# A nanobody against a Ferroplasmaceae dehydrogenase

The nanobody covers a mostly helical surface on a dehydrogenase from Ferroplasmaceae, where methionine, leucine and isoleucine side chains lie beside lysines and a short C-terminal loop. The sequence shown may be one domain of the enzyme.

Target: MSEILEIAKMDPEKRKDEMLKLLGEILKQDDNTKVSTMKNLIMEMSKADDKTYIGLCTTNMTIASSLPDNQLSAFVSLRMRANSELPDDIKSRDMKMIQETLNELPADVKQRMMKFMGN

Starting nanobody: QVQLQESGGGLVQPGGSLRLSCIASGRTSSTFEYGWFRQVPGKERTFVSGINGKDDSTYYVNSVKGRFTISRDRAKNTVYLQMNSLKPEDTAVYYCAAFDLKTLKNYWGQGTQVTVSS

The predicted pose of the binder on its target:
Amino acid sequence: MSEILEIAKMDPEKRKDEMLKLLGEILKQDDNTKVSTMKNLIMEMSKADDKTYIGLCTTNMTIASSLPDNQLSAFVSLRMRANSELPDDIKSRDMKMIQETLNELPADVKQRMMKFMGN
Amino acid sequence: QVQLQESGGGLVQPGGSLRLSCIASGRTSSTFEYGWFRQVPGKERTFVSGINGKDDSTYYVNSVKGRFTISRDRAKNTVYLQMNSLKPEDTAVYYCAAFDLKTLKNYWGQGTQVTVSS
Repeated sequence: MSEILEIAKMDPEKRKDEMLKLLGEILKQDDNTKVSTMKNLIMEMSKADDKTYIGLCTTNMTIASSLPDNQLSAFVSLRMRANSELPDDIKSRDMKMIQETLNELPADVKQRMMKFMGN
Repeated sequence: QVQLQESGGGLVQPGGSLRLSCIASGRTSSTFEYGWFRQVPGKERTFVSGINGKDDSTYYVNSVKGRFTISRDRAKNTVYLQMNSLKPEDTAVYYCAAFDLKTLKNYWGQGTQVTVSS
């Protein structure tokens, strides 16, 4: 499914709106289904080039950074659990894309994400 | 494994200064990003200042801008927080944090108490 790749082609504001809808639907699912859906989403993102992948990560992290601490912590946990269950090559690239994204984020978004990563 | 050890906390009067140190040991990397957080009892740990691992650019929460300065000595694997013009609201336990951008892991020190009281 290429829905995420279609979202990636949108301008940043429309991408944010569509990603918010998509993530909202994922968060309505039970805990195990959330992880499976997130893994499938990352698998689809892995079909994109690095610039597109980083753009999607930037959008996700910007949305997540505006959440209350408990919701941001839950989002990070879900995202990293999904990553940890990916095939090695996809997992490694996903880690690299996350790293590149964090290096490019505004400081206020970055420090919010960093607070909860590795927990 | 990475270990962080803070020092330099203490009791100081309003308007005074303290310099916190954080020594990083273990499997550290030149690309680690470092930061300082602080925590008042009963509240969440909050961000104070950070230093980018790639280019050493610095960033601060608004309430400390112009008063606090973060810096690092790469040769000594040490991060500093110079705290000037201290106010009672700066009273907290200060934690050093290291973020490994390659593994996306956080490491925390045990904290050092800073008390600003007349």

Residues are numbered sequentially along each chain, without an antibody numbering scheme. All structures and shifts in binding come from a computer model's assessment of predicted interfaces, and none is measured. Each trial alters the working design, the best nanobody up to that point, and is compared with it.

## Contacts from across the three CDRs

The first trial makes Tyr59Asn in CDR2, where the tyrosine rests against target Ala107. The variant is predicted to bind worse and is set aside. The model cannot place it with confidence, so it is only an inference that the small amide covers the alanine less well than the ring does.

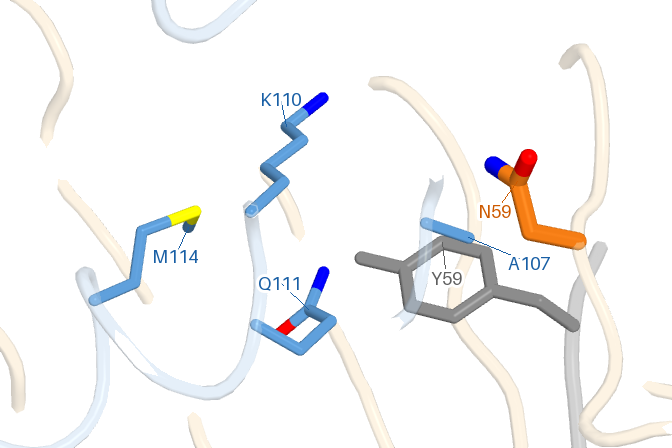
Tyr59Asn near target Ala107, Lys110, Gln111 and Met114, with the old side chain gray, the new one orange and target residues blue, as in every close-up. Throughout, dashed lines are the polar contacts of just the one model drawn; the text goes by what most predictions agree on, which may be fewer bonds.

Glu33Trp in CDR1 is next combined with Asn52Glu in CDR2. Glu33 forms a salt bridge with target Lys110 and lies against target Met114, while Asn52 only grazes that lysine. Predicted binding is far worse, with no reliable bound arrangement. Tryptophan adds bulk and cannot make the salt bridge, a plausible cause that this pair alone cannot establish.

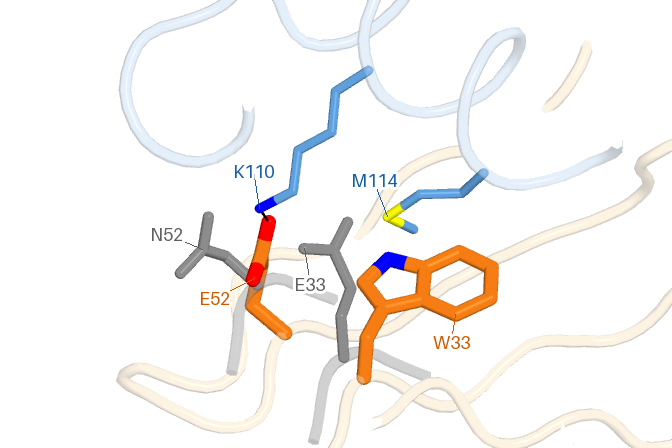
Glu33Trp and Asn52Glu with target Lys110 and Met114.

Tyr59Leu is tried with Asn106Phe. The tyrosine contacts target Ala107, and Asn106, in CDR3, hydrogen-bonds to the backbone of target Met114, Lys115 and Met117. This pair is predicted to bind far worse, and its position on the target is uncertain. A rigid ring may fit poorly against that backbone, though either change could be responsible.

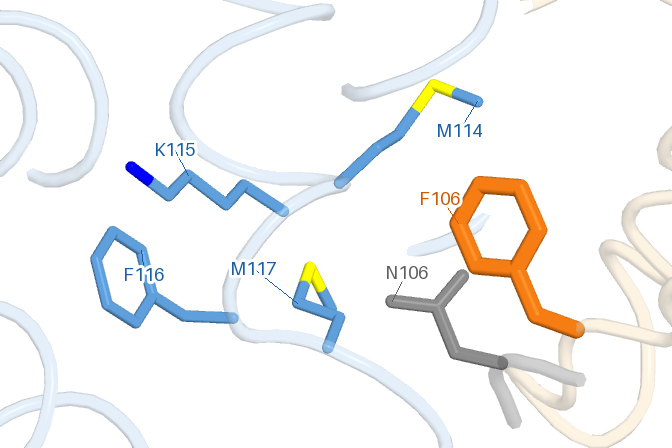
Asn106Phe beside target Met114, Lys115, Phe116 and Met117.

Leu101Met alters a CDR3 residue that sits against target Leu102. The model predicts better binding, and the variant becomes the working design. Methionine keeps the leucine contact, and binder Lys105 now rests on target Gly118. An unbranched, flexible side chain may let the loop settle more closely while remaining hydrophobic.

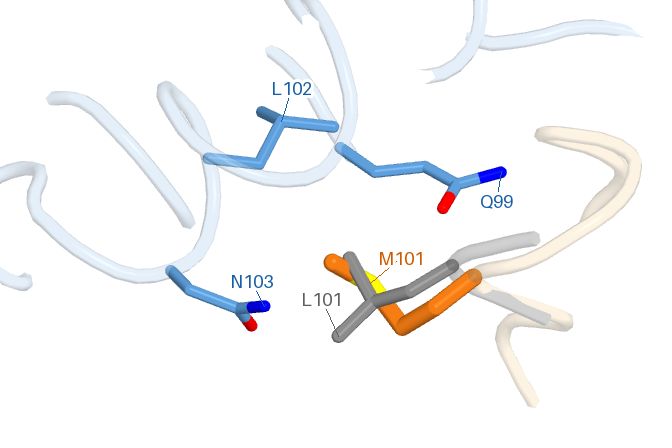
Leu101Met with target Gln99, Leu102 and Asn103.

## The binder's side chains near target Lys110

Glu33Asp shortens the acid that pairs with target Lys110 and touches target Met114. It is predicted to bind worse, so glutamate stays. The salt bridge survives, but the methionine contact goes, as does one between binder Trp108 and target Lys115. The position appears to need reach as well as charge.

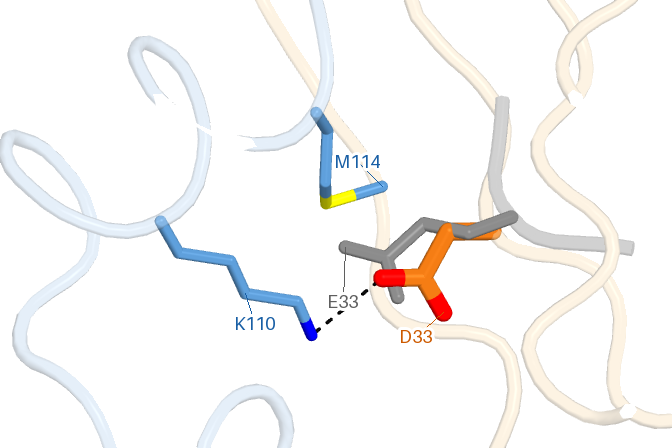
Glu33Asp facing target Lys110 and Met114.

Asn52Glu is then made alone, at a residue that brushes target Asn103 and Lys110. Predicted binding is about the same, and the change is not kept. The glutamate forms a salt bridge with the lysine, and binder Asn106 gains packing and a backbone hydrogen bond with target Met117. Another acid may add little where binder Glu33 already supplies one. The result also points to Glu33Trp as the likelier source of the earlier loss.

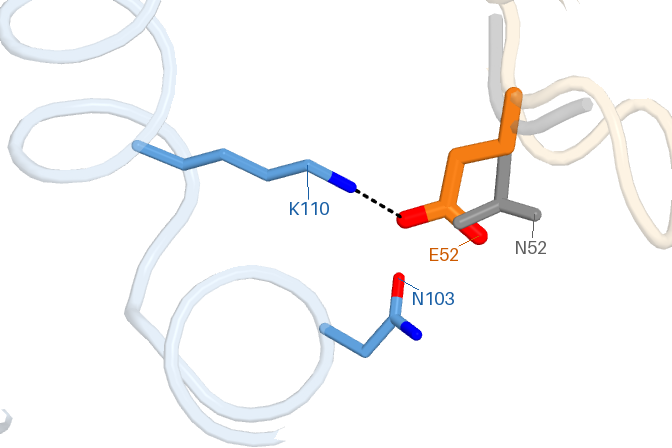
Asn52Glu near target Asn103 and Lys110.

## Along the CDR3 loop

Thr103Ser removes a methyl group from a residue in only marginal contact with target Met95. The variant is predicted to bind about as well, and threonine remains. Serine is equally peripheral, suggesting that the methyl contributes little. Binder Trp108 loses contact with target Lys115 without evident cost.

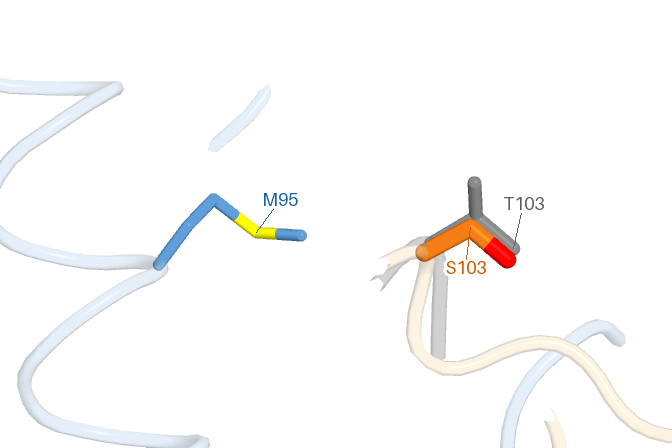
Thr103Ser beside target Met95.

Tyr107Phe takes the hydroxyl from a CDR3 residue that has no consistent contact with the target. The prediction is essentially unchanged, and tyrosine is retained. Phenylalanine makes no lasting contact either, so the hydroxyl seems to have no role at the interface.

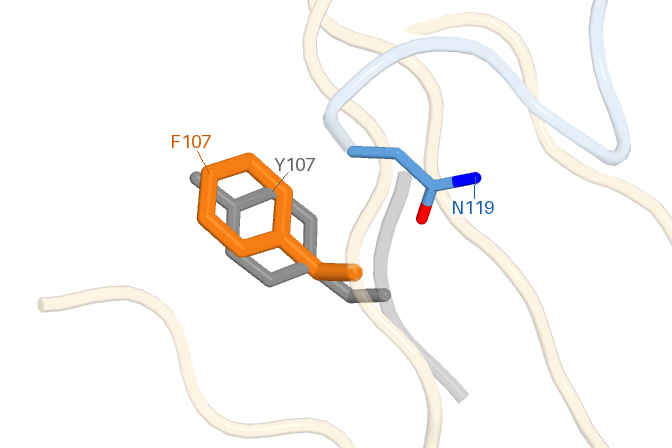
Tyr107Phe with target Asn119.

The next trial joins Tyr59Asn with Leu104Glu. In the working design, Tyr59 touches target Ala107 and Lys110. Leu104 nestles among target Met80, Met95, Ile98 and Met117, and its backbone hydrogen-bonds to that of target Gly118. The pair is predicted to bind far worse, and no dependable complex emerges. Burying a carboxylate among hydrophobic side chains is probably costly, although Tyr59Asn was unfavorable alone and may share the blame.

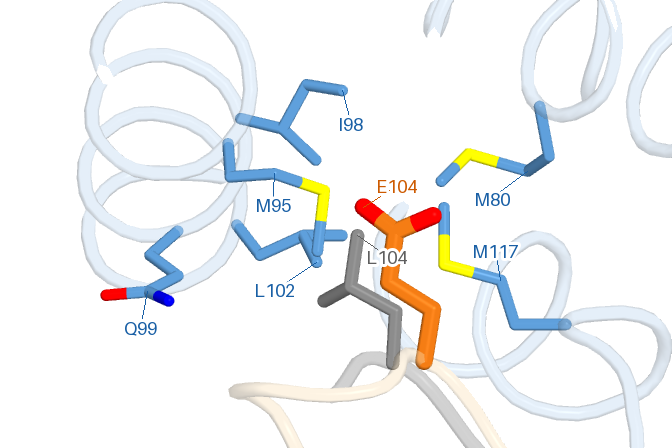
The Leu104Glu variant laid onto the earlier design's pose, with target Met80, Met95, Ile98, Gln99, Leu102 and Met117.

Thr103Lys puts a long, positive side chain in place of the threonine that skims target Met95. Predicted binding is better, and lysine joins Met101 in the working design. It makes no closer contact with the target methionine. Elsewhere, binder Asn106 gains a backbone hydrogen bond with target Met117, while binder Leu104 loses its bond with target Gly118. These contacts do not clearly explain the gain.

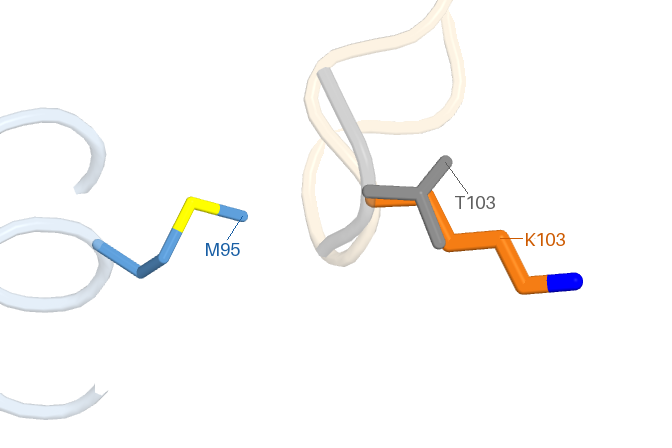
Thr103Lys next to target Met95.

## The start of CDR3 and the target helix around Leu102

Phe99Gly removes a ring that lies against target Leu102, Met114 and Met117. The variant is predicted to bind far worse and cannot be placed reliably. Glycine presumably leaves this hydrophobic patch uncovered, and it may also loosen the base of the loop.

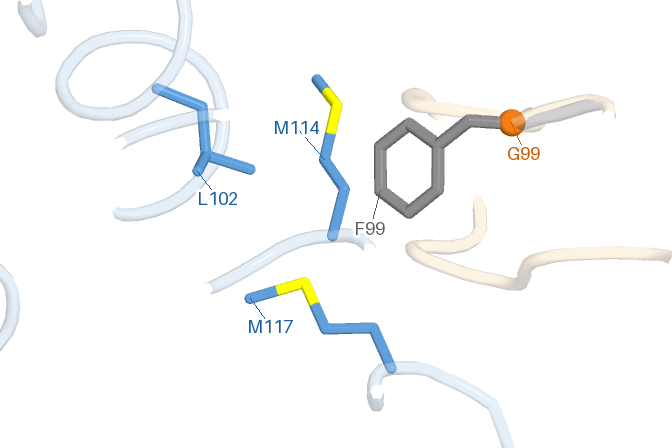
The Phe99Gly variant laid onto the earlier design's pose, with target Leu102, Met114 and Met117.

Tyr59Leu and Phe99Ile together exchange aromatic residues for aliphatic ones, at the contact with target Ala107 and at the patch of target Leu102, Met114 and Met117. The model predicts far worse binding and settles on no confident arrangement. Both replacements are hydrophobic, so size or shape may be the difficulty, but their effects cannot be separated here.

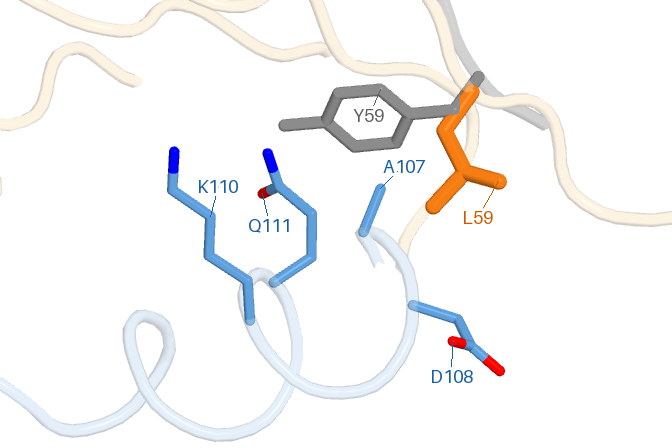
Tyr59Leu with target Ala107, Asp108, Lys110 and Gln111.

Phe99Ile alone alters only the ring on target Leu102, Met114 and Met117. It too is predicted to bind far worse. Isoleucine reaches only Met114 of that patch. Binder Glu33 gains a hydrogen bond to target Gln111 and binder Met101 meets target Lys110, but binder Glu33 and Phe37 lose their packing on target Met114 and Lys115, respectively. A short, branched side chain apparently cannot span the surface the ring covers.

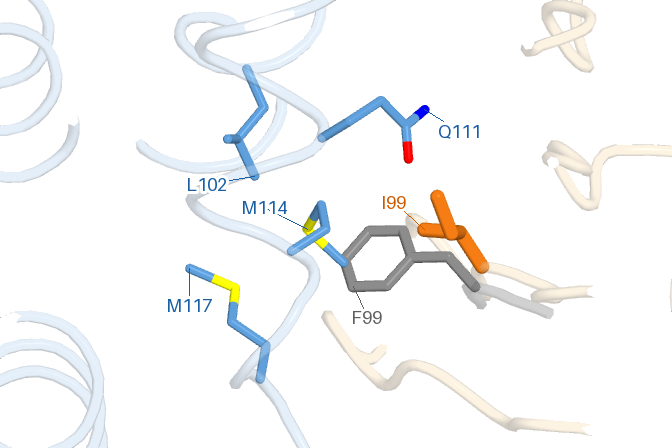
Phe99Ile among target Leu102, Gln111, Met114 and Met117.

Lys102Ile changes a binder residue that contacts target Gln99 through a backbone hydrogen bond. Predicted binding is worse, and lysine stays. The bond persists, so the contacts offer no explanation. Lost charge or the effect of a branched side chain on loop shape are possibilities.

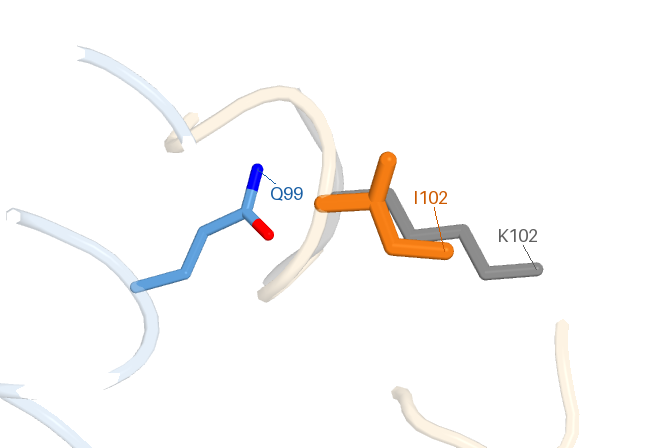
Lys102Ile beside target Gln99.

Phe99Asp replaces the ring on target Leu102, Met114 and Met117 with a small acid. This variant is predicted to bind far worse, with no trustworthy placement. Aspartate would shed water without finding a charged partner in the patch. Taken with glycine and isoleucine, it suggests a need for a large nonpolar surface, and phenylalanine is retained.

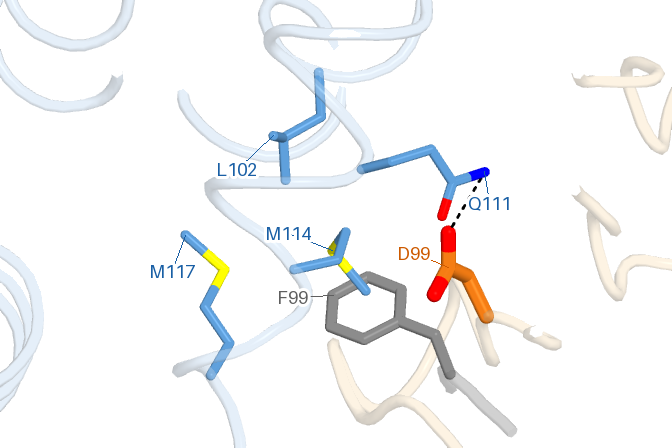
Phe99Asp with target Leu102, Gln111, Met114 and Met117.

## CDR3 against the target's C-terminal loop

Tyr59Asn is now paired with Asn106Met. The tyrosine rests on target Ala107, while Asn106 hydrogen-bonds to the backbone of target Lys115 and, through its own backbone, to that of target Met117. The pair is predicted to bind better, and both changes enter the working design.

Asn59 still contacts the alanine. Met106 keeps the bond with target Met117 and lies against target Met114, which binder Glu33 no longer touches. Binder Met101 also reaches target Gln99, and binder Lys105 hydrogen-bonds to the backbone of target Gly118. The new contact between methionines is a plausible source of the gain, given how Tyr59Asn fared alone. That trial used an earlier design, however, and Asn106Met is not tested separately, so the credit belongs to the pair.

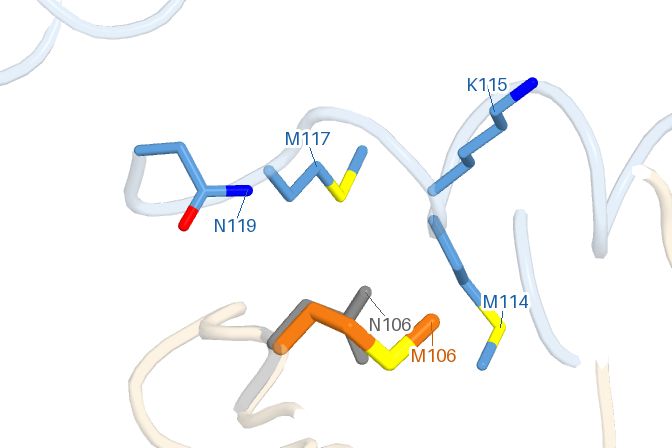
Asn106Met with target Met114, Lys115, Met117 and Asn119.

Leu104Ile moves the branch point of the side chain lodged among target Met80, Met95, Ile98 and Met117. The leucine's backbone is again bonded to target Gly118 in this working design. Predicted binding is far worse. Isoleucine keeps the hydrophobic contacts and adds target Gln99 and Leu102, but the backbone bond disappears. So do the hydrogen bonds from binder Lys102 to target Gln99 and from binder Lys105 to target Gly118. Branching next to the backbone may displace the loop, so that broader contact still gives a poorer fit.

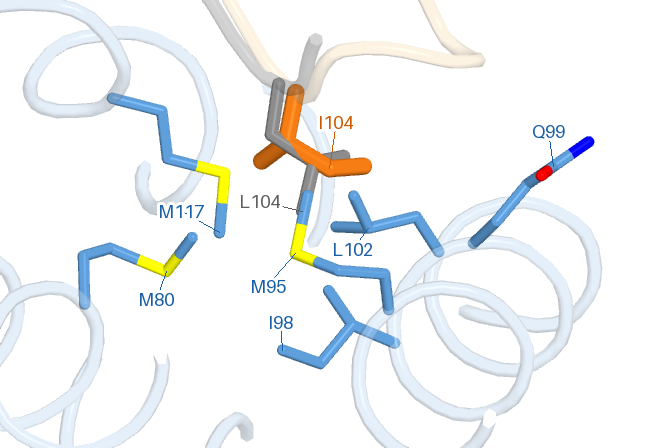
Leu104Ile among target Met80, Met95, Ile98, Gln99, Leu102 and Met117.

Met101Asp is combined with Lys105Tyr. Met101 lies against target Gln99 and Leu102, with a backbone hydrogen bond to the glutamine, and Lys105 both touches and hydrogen-bonds to target Gly118. The variant is predicted to bind worse and is not kept. Tyr105 preserves the lysine's contacts, whereas Asp101 retains only the hydrogen bond. Binder Glu33 gains a bond to target Gln111, but binder Lys102 loses its bond to target Gln99 and binder Leu104 leaves target Met117. Lost hydrophobic contact at position 101 is a likely contributor, though neither change is isolated.

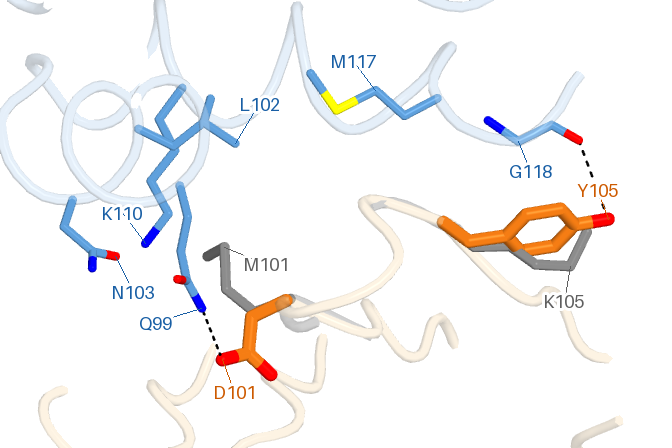
Met101Asp and Lys105Tyr with target Gln99, Leu102, Asn103, Lys110, Met117 and Gly118.

Met106Leu alters the residue that rests on target Met114 and shares a backbone hydrogen bond with target Met117. The model predicts far worse binding and finds no convincing complex, so methionine stays. The site may accept a slender, flexible chain or a small amide more readily than a branched or aromatic hydrocarbon, which would also fit the earlier pair containing Asn106Phe.

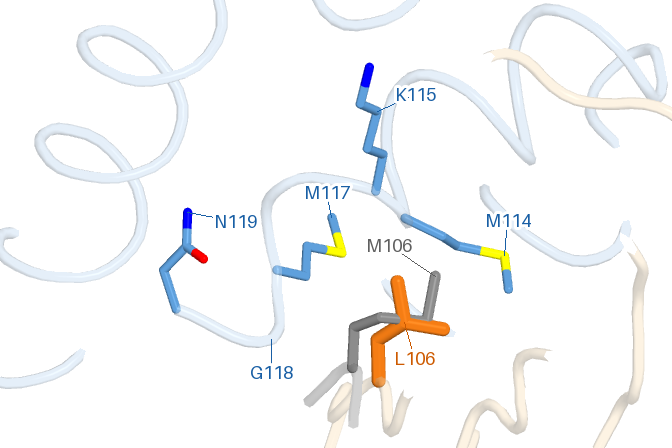
Met106Leu beside target Met114, Lys115, Met117, Gly118 and Asn119.

## The interface as a whole

The best design carries Tyr59Asn, Leu101Met, Thr103Lys and Asn106Met. It is predicted to bind far better than the starting nanobody, and its interface is modelled with confidence.

Final nanobody: QVQLQESGGGLVQPGGSLRLSCIASGRTSSTFEYGWFRQVPGKERTFVSGINGKDDSTNYVNSVKGRFTISRDRAKNTVYLQMNSLKPEDTAVYYCAAFDMKKLKMYWGQGTQVTVSS

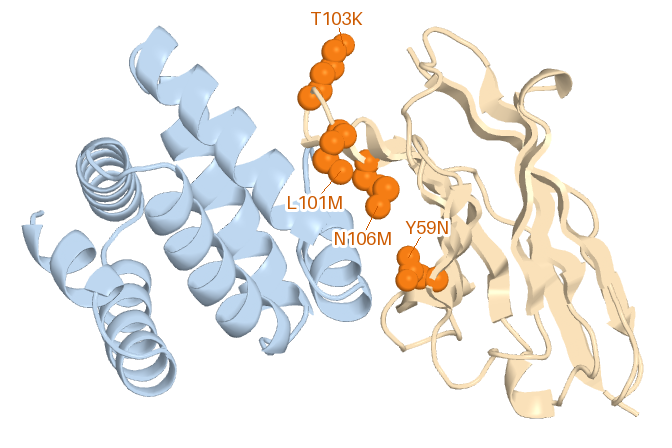
The whole final complex, with the target pale blue, the binder pale orange and side chains that differ from the start as orange spheres.

The predictions favor a CDR3 whose hydrophobic side chains closely match the target's methionine-rich surface. Binder position 99 calls for a broad ring, phenylalanine, over target Leu102, Met114 and Met117. Position 104 calls for leucine among target Met80, Met95, Ile98 and Met117. Flexible methionines suit position 101, against target Gln99 and Leu102, and position 106, against target Met114. Hydrogen bonds to target Gln99 and to the backbone of target Met117 and Gly118 appear to hold the loop in place.

Around this core, the predictions favor glutamate at binder position 33 to pair with target Lys110, and lysines at 102 and 103, for reasons the contacts leave unclear. Asparagine at 59 is supported only in combination with Met106. In the binder's framework, Phe37, Arg45 and Trp108 meet target Lys115, Phe47 meets target Gln111, and Glu44 lies near the like charge of target Asp69, but none of these is varied.

The changes to avoid are smaller side chains at binder position 99, acids in the hydrophobic core, a shorter or bulky residue at 33, isoleucine at 102 or 104, and leucine at 106. On this surface, side chains of similar size and hydrophobicity can differ greatly in predicted binding, and an added contact helps little unless the rest of the loop still fits.